Designing a minibinder for the carbamoyl-phosphate synthase small chain

How can a small protein grip a surface where acidic side chains lie among aromatic rings, prolines and exposed backbone? It must cover the nonpolar patches while giving polar groups partners to replace the water they lose. Here that problem is posed by the small chain of Shewanella carbamoyl-phosphate synthase and a 69-residue binder.

Target sequence: MVSLSLAIIQHHQAEGPGRISDWCKLSGHKITRFMAPDGCLPDLNQFDGIIILGGPMDVEDNPRWMQKERSLIHSAIEINKPLIGICLGSQLLASVLGAKIYPLKQAELGWYDLRVNANVCSASLANKNLINLAVPQWHYFGFNFDSHLAPLTHKSVEIKAYSSLCPQQVFRHQQQYGIQFHPEWDAVQLAYLQQAFSELCPEDLYAKSRMNEQTQLQHWFFNLLDTVFRSAITSDD

Starting binder: MSKGAEFLKRFRLSEKFILELSKTPKRVYFKLIEKTGKIKTYSYRLRDHEIARFDLQYFAYKALWIFGV

The predicted pose of the binder on its target:
């Protein structure tokens, strides 16, 4: 199998790749981590795909290093680079695509039930392949691609998941995907987050065993990773 | 500075840091106390939506990047 080189963009040392690391080991892929707040960003030409993780910043904060990161995302879209943005990473991607980033009326902190397309990469209509997926959340903002609120939004953005509080949780644009929740947070990563962040870590993330939910989440997320980055293999010239 | 600020909460961030938050109607005051006894402070002007709905947990999390910890 072809080994891919993937860039992981991080925003905090404790908010690492989680189960993405396990998926890379299983798939024979190599990852290189970049700490964006330090001004460290990948050269897109050296990587087959990009994964952008979460962090404690807001899109509205927009420090100089984040402006460079948004420019990188714009370049990745222009060349149709396979890209997954997670939490803050999804909001940065959404903002470059013209979405409105807005504060939630109520933060999603802990495990939430979503309606999610079983195959996010399919062009299938949203209502035909929905499953229930319990997911770990830690976010205070959402993204909205509604043309009335975000008239400059790219017309090909497809919404692939929702919850009762947040109607747009997963989106697709070409080979770029945004995921508001944290599919990378396996039990090991959640335990590490609790230890690293102490009283800041939402108790509902770690207080209860989630073995069944974690198994279903991993199945969904590994299928997405396989599909998104398998298309990078097929684009080899 | 912190004139008339209401103390909100003390958080243990890790074995190394304690965070204290205080606020006035339009500002949040951060006090980071290191295990060594060193103190860092920061004053943040609340955005309109943050005034309309104040979220203590959100600002405690935001302190991580404010202080780089």
């Amino acid at each position: 199998m072809v080994s891919l080189s993937l860039a992981i963009i991080q925003h905090h040392q404790a908010e690492g790749p989680g189960r993405i690391s396990d998926w890379c080991k299983l798939s024979g892929h190599k990852i290189t981590r970049f700490m964006a707040p330090d001004g460290c960003l990948p050269d897109l030409n050296q990587f087959d795909g990009i994964i952008i993780l979460g962090g404690p910043m807001d899109v509205e904060d927009n420090p100089r290093w984040m402006q460079k990161e948004r420019s990188l995302i714009h370049s990745a879209i222009e060349i149709n680079k396979p890209l997954i943005g997670i939490c803050l990473g999804s909001q940065l991607l959404a903002s470059v695509l013209g979405a409105k980033i807005y504060p939630l009326k109520q933060a999603e902190l802990g495990w939430y039930d979503l309606r999610v397309n079983a195959n996010v990469c399919s062009a299938s209509l949203a209502n035909k392949n929905l499953i229930n997926l319990a997911v770990p959340q830690w976010h205070y903002f959402g993204f909205n691609f509604d043309s009335h609120l975000a008239p400059l939004t790219h017309k090909s953005v497809e919404i692939k998941a929702y919850s009762s509080l947040c109607p747009q949780q997963v989106f697709r644009h070409q080979q770029q995907y945004g995921i508001q929740f944290h599919p990378e947070w396996d039990a090991v990563q959640l335990a590490y987050l609790q230890q690293a962040f102490s009283e800041l870590c939402p108790e509902d993330l770690y207080a209860k065993s989630r073995m069944n939910e974690q198994t279903q989440l991993q199945h969904w997320f590994f299928n997405l990773l396989d599909t998104v980055f398998r298309s990078a293999i097929t684009s080899d010239d | 500075m912190s004139k008339g600020a209401e103390f909100l909460k003390r958080f243990r961030l890790s074995e190394k840091f304690i965070l204290e938050l205080s606020k006035t109607p339009k500002r949040v005051y951060f006090k980071l106390i290191e295990k060594t006894g060193k103190i860092k402070t920061y004053s943040y002007r609340l955005r309109d939506h943050e005034i309309a709905r104040f979220d203590l947990q959100y600002f405690a999390y935001k302190a991580l990047w404010i202080f780089g910890v």

All structures are models, and every effect on binding is a computed judgment of the modelled interface rather than a measurement. Each step mutates the best binder so far, called the parent sequence, and is compared with it.

What does Y58F/Y61I do in the binder's second helix? Predicted binding is reduced. Phenylalanine keeps the contacts with target Y140 and F141 but has no hydroxyl to bond to target D58. Isoleucine gives up the hydrogen bond to target E15. Either lost bond may contribute, and the parent sequence stays.

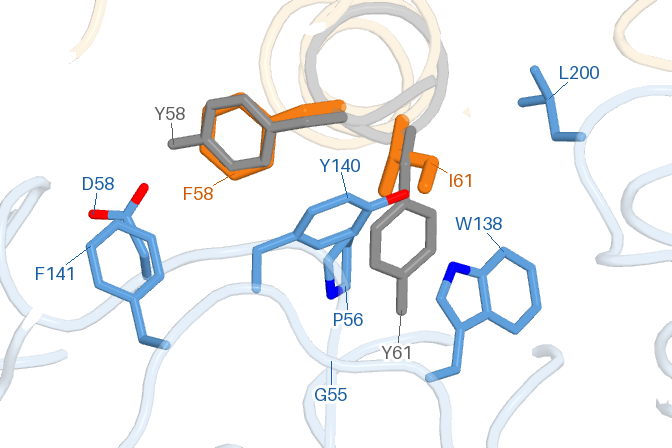
Y58F/Y61I near target P56, D58, W138 and Y140, with old side chains gray, new ones orange and target residues blue. Each close-up shows one of several predicted models, with close polar atoms joined by dashes; the text goes by what most predictions agree on, which may be fewer bonds.

How does Q57V/A60M fare in the same helix? A large loss is predicted. Methionine gains contact with target L200, but valine cannot make glutamine's hydrogen bond to that residue's backbone, and binder R12 loses bonds to target S198 and E199. The added nonpolar contact apparently cannot compensate.

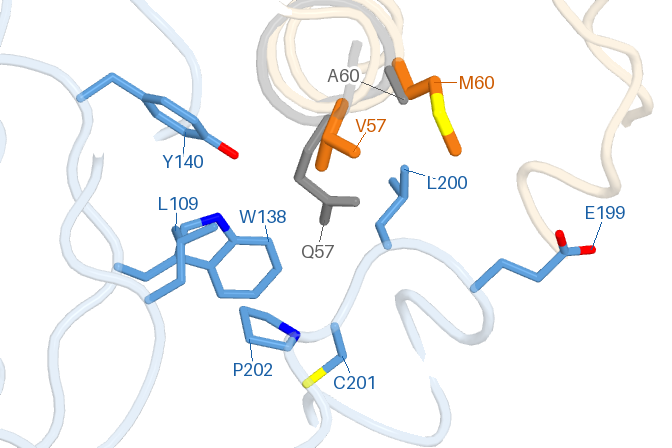
Q57V/A60M near target E199, L200 and Y140.

What follows from H49A/Y61L? Predicted binding is much weaker. In the first helix, histidine bonds to target E60 and rests against P103 and F141, while alanine makes no lasting contact. Leucine keeps target P56 and W138 but loses E15, G55 and Y140. Both mutations remove a ring that combines packing with hydrogen bonding.

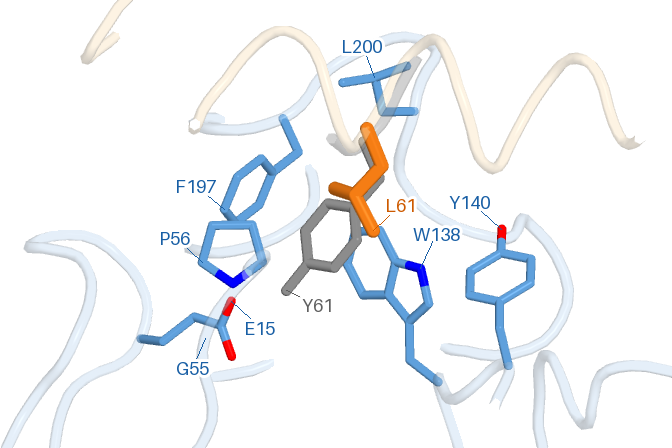
Y61L near target E15, P56, W138 and Y140.

What is the effect of T36S/Y42K/Q57R/W65F? It is computed to be favorable, and this becomes the parent sequence. The longer arginine bonds to the backbone of both target E199 and L200, where glutamine reaches only L200. Phenylalanine preserves tryptophan's contacts, and positions 36 and 42 lie off the interface. The extra bond is a plausible cause, though no mutation is tested alone.

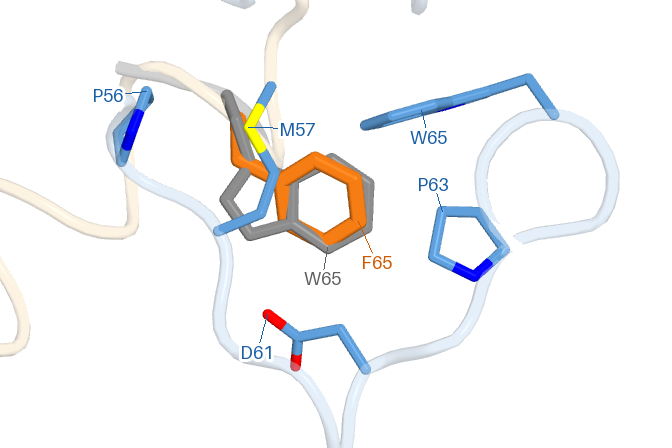
W65F near target P56, M57, D61 and P63.

Where does R12H/R53S/Y58H/F65I lead? It is predicted to weaken binding. Binder positions 12 and 53 lose their bonds to target E199 and to the backbone of L104 and K105, respectively. Histidine at 58 still bonds to target D58 but leaves F141, and isoleucine no longer reaches target D61 or P63. The smaller side chains seem to cover too little.

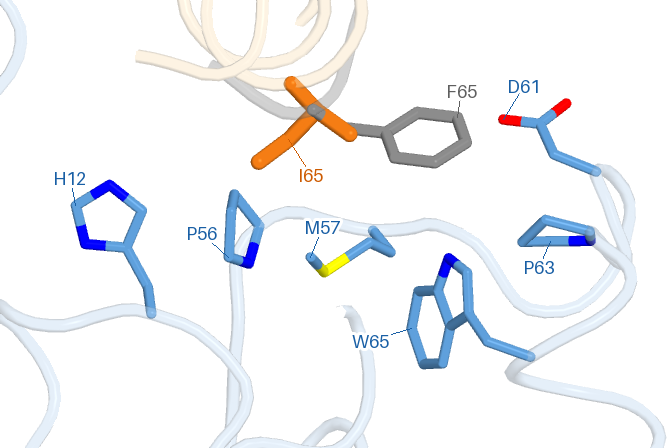
F65I near target P56, M57, D61 and P63.

What about K3R/Y44R, in a loop and the fourth strand? Predicted binding is improved, and both mutations join the parent sequence. Neither arginine makes lasting contact with the target, and the old tyrosine only grazes target D61. Extra positive charge may suit this acidic surface, but the contacts do not explain the gain.

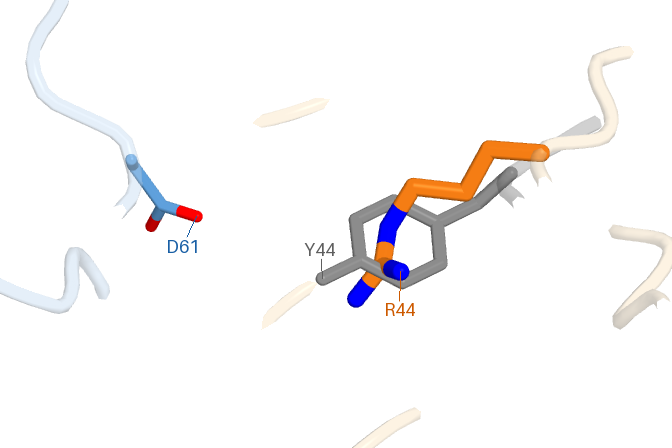
Y44R with target D61.

How does the interface respond to R47K/R53L/Y58K/K62H? Predicted binding is greatly reduced. Lysines at 47 and 58 both pair with target D58, but position 47 lets go of target E60, and histidine loses the salt bridges from binder K62 to target D58 and D61. Leucine cannot bond to the backbone of target K105. Where a charge sits probably matters as well as its sign.

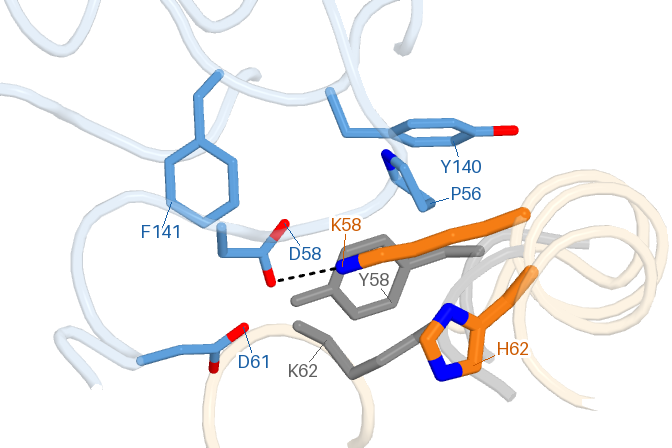
Y58K/K62H near target P56, D58, D61 and Y140.

What comes of D55Y/Y58F/F65N/V69L? The set is computed to be strongly unfavorable. The new loop tyrosine bonds to the backbone of target K105 and A107, and position 69 keeps its backbone bond to target H12. However, position 58 loses its bond to target D58, and the small, polar asparagine at 65 retains only target M57. New contacts in one place need not offset losses elsewhere.

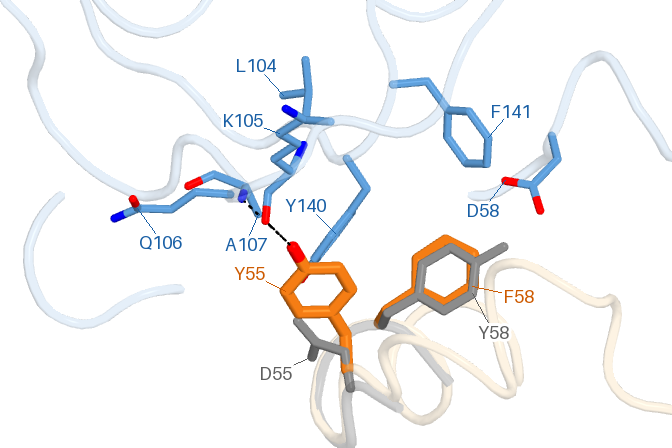
D55Y/Y58F near target D58, K105, A107 and Y140.

What happens with R12L/H49N/R53D/D55N? Predicted binding is far weaker. Leucine preserves the backbone bond to target E199 but not the packing. Asparagine at 49 keeps only target P103, aspartate at 53 scarcely reaches target K105, and position 55 remains marginal. Shorter side chains and the removal of two positive charges may both count.

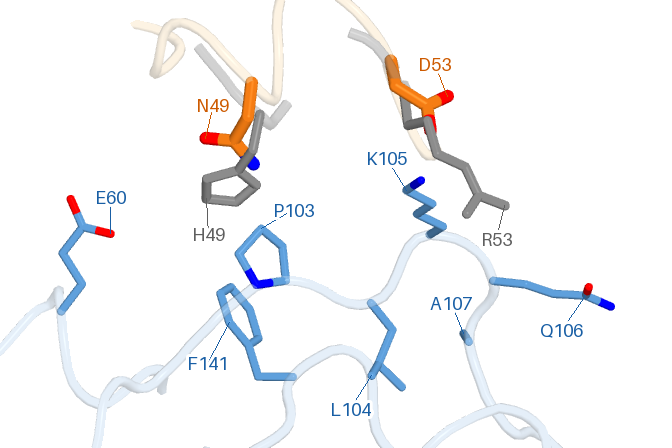
H49N/R53D near target E60, P103, K105 and F141.

How does R12Q/R47E/Y58F/F65Y compare? A loss is predicted. Glutamine maintains the contacts with target E199, and tyrosine at 65 trades target P63 for P56. Glutamate at 47 abandons the salt bridges to target E60 and D61, placing acid near acid. That reversal is a likely cost, alongside the missing hydroxyl at 58.

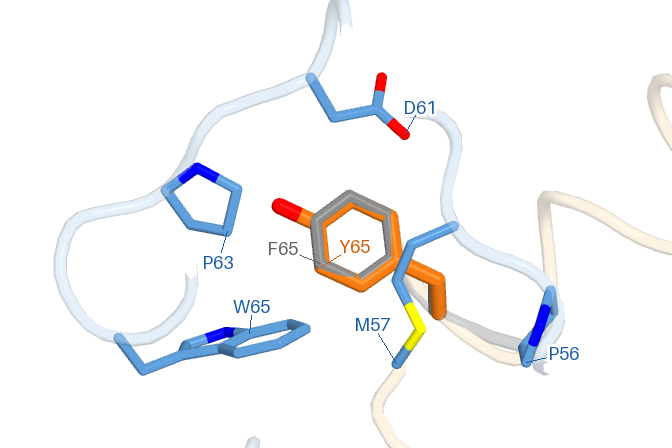
F65Y near target P56, M57, D61 and P63.

What does Y58N/F65M do? It is predicted to weaken binding sharply. Asparagine touches target Y140 but misses D58, so polarity without reach appears insufficient. Methionine holds only target M57, leaving D61 and P63, and binder K62 also loses its bridge to target D61.

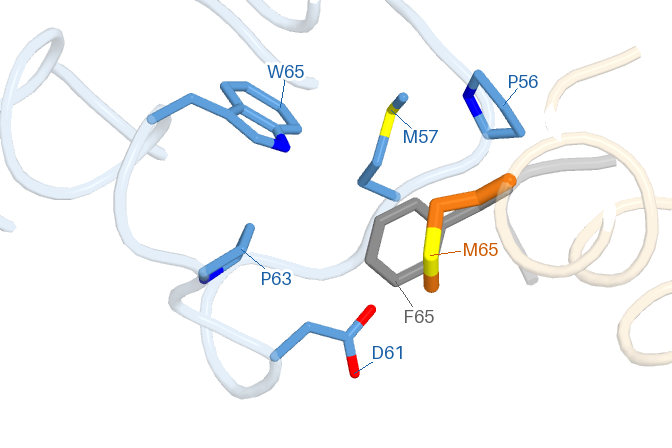
F65M near target M57, D61 and P63.

What is the result of S2P/F17Y/I18T/F65W? Predicted binding is essentially unchanged, so the parent sequence is kept. The first three positions lie off the interface. Tryptophan retains phenylalanine's contacts and adds target P56 and W65, suggesting that either ring can serve here and that more contact is not automatically better.

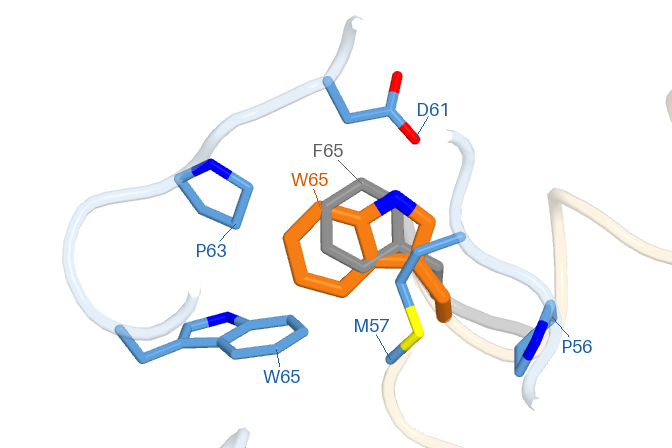
F65W near target P56, M57, D61, P63 and W65.

How does S14F/R57F fare? A large loss is predicted, and the model cannot place the binder reliably. In the parent sequence, binder S14 skims target A196 and S198, while binder R57 bonds to the backbone of target E199 and L200. Phenylalanine cannot make those bonds and might crowd position 14, but there are no dependable new contacts to check.

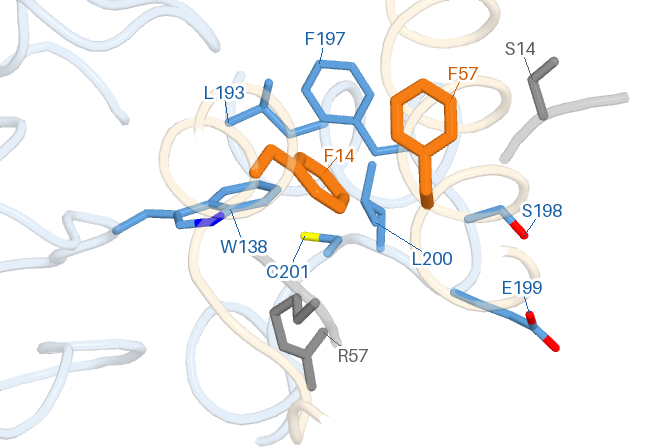
S14F/R57F overlaid on the parent's pose, near target F197, S198, E199 and L200.

What follows from H49D/R53N/R57N/F65W? Predicted binding is weaker. Asparagine at 53 keeps the bond to target K105, and tryptophan adds one to target D61. But aspartate at 49 loses target E60 and F141, and asparagine at 57 loses target E199, L200 and P202. Since F65W appears tolerated in the earlier neutral step, the other mutations are likelier causes.

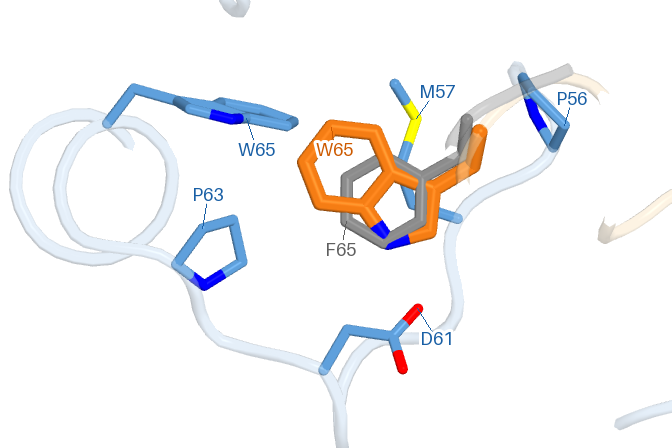
F65W beside target P56, M57, D61, P63 and W65.

What about Y58L/A60W/Y61T/K62W, all in the second helix? This is computed to be highly unfavorable, with no trustworthy binding position. The parent's side chains bond to target D58, E15, G55 and D61. Replacing them while adding two bulky tryptophans plausibly disrupts both the polar pairing and the fit.

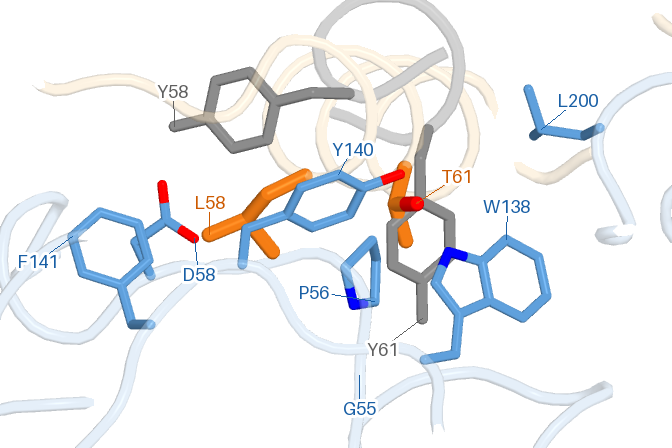
Y58L/Y61T overlaid on the parent's pose, near target G55, P56, D58, W138 and Y140.

What is the effect of Y58F/Y61N? Predicted binding is much reduced. Position 58 again loses its bond to target D58. Asparagine keeps target W138 and bonds to Y140, but forfeits tyrosine's bonds to target E15 and G55 and its contacts with P56, F197 and L200. A small amide seems a poor substitute for a ring in this largely nonpolar pocket.

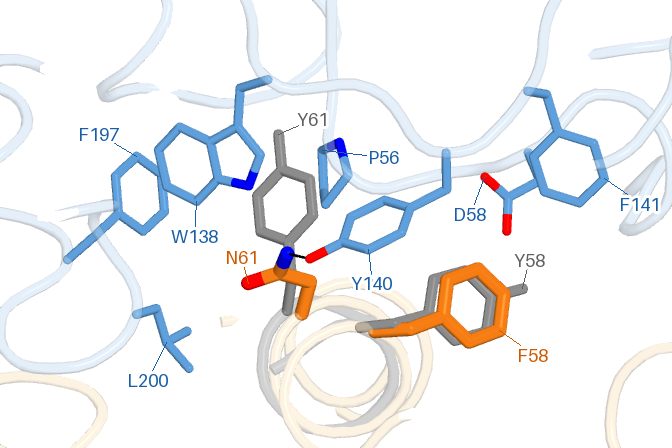
Y58F/Y61N near target P56, D58, W138, Y140, F197 and L200.

The best design carries K3R/T36S/Y42K/Y44R/Q57R/W65F. It has a confidently modelled interface and stronger predicted binding than the start.

Final binder: MSRGAEFLKRFRLSEKFILELSKTPKRVYFKLIEKSGKIKTKSRRLRDHEIARFDLRYFAYKALFIFGV

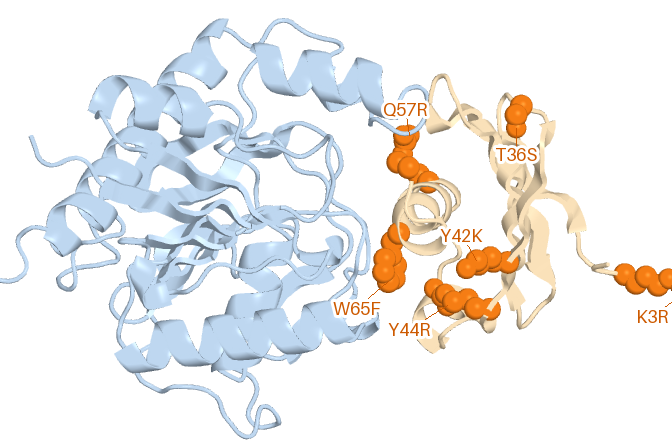
The final complex, with the target pale blue, the binder pale orange and side chains that differ from the start as orange spheres.

Because mutations come in groups, what this target wants at each position remains an inference. The predictions favor an interface centered on the binder's second helix. Tyrosine at 58 bonds to target D58, and tyrosine at 61 reaches target E15 and G55 while filling the pocket by P56 and W138. Arginine at 57 bonds to the backbone of target E199 and L200, and phenylalanine or tryptophan at 65 covers target M57, D61 and P63. Binder L13 and L64, never varied, add nonpolar contact with target L200.

Around that core, the predictions favor binder R47, H49 and K62 facing the target's acidic D58, E60 and D61, with binder R12 and R53 against target E199 and K105. They argue against acids at binder positions 47, 49 and 53, against shrinking the aromatic side chains, and against trading hydrogen bonds or salt bridges for nonpolar bulk.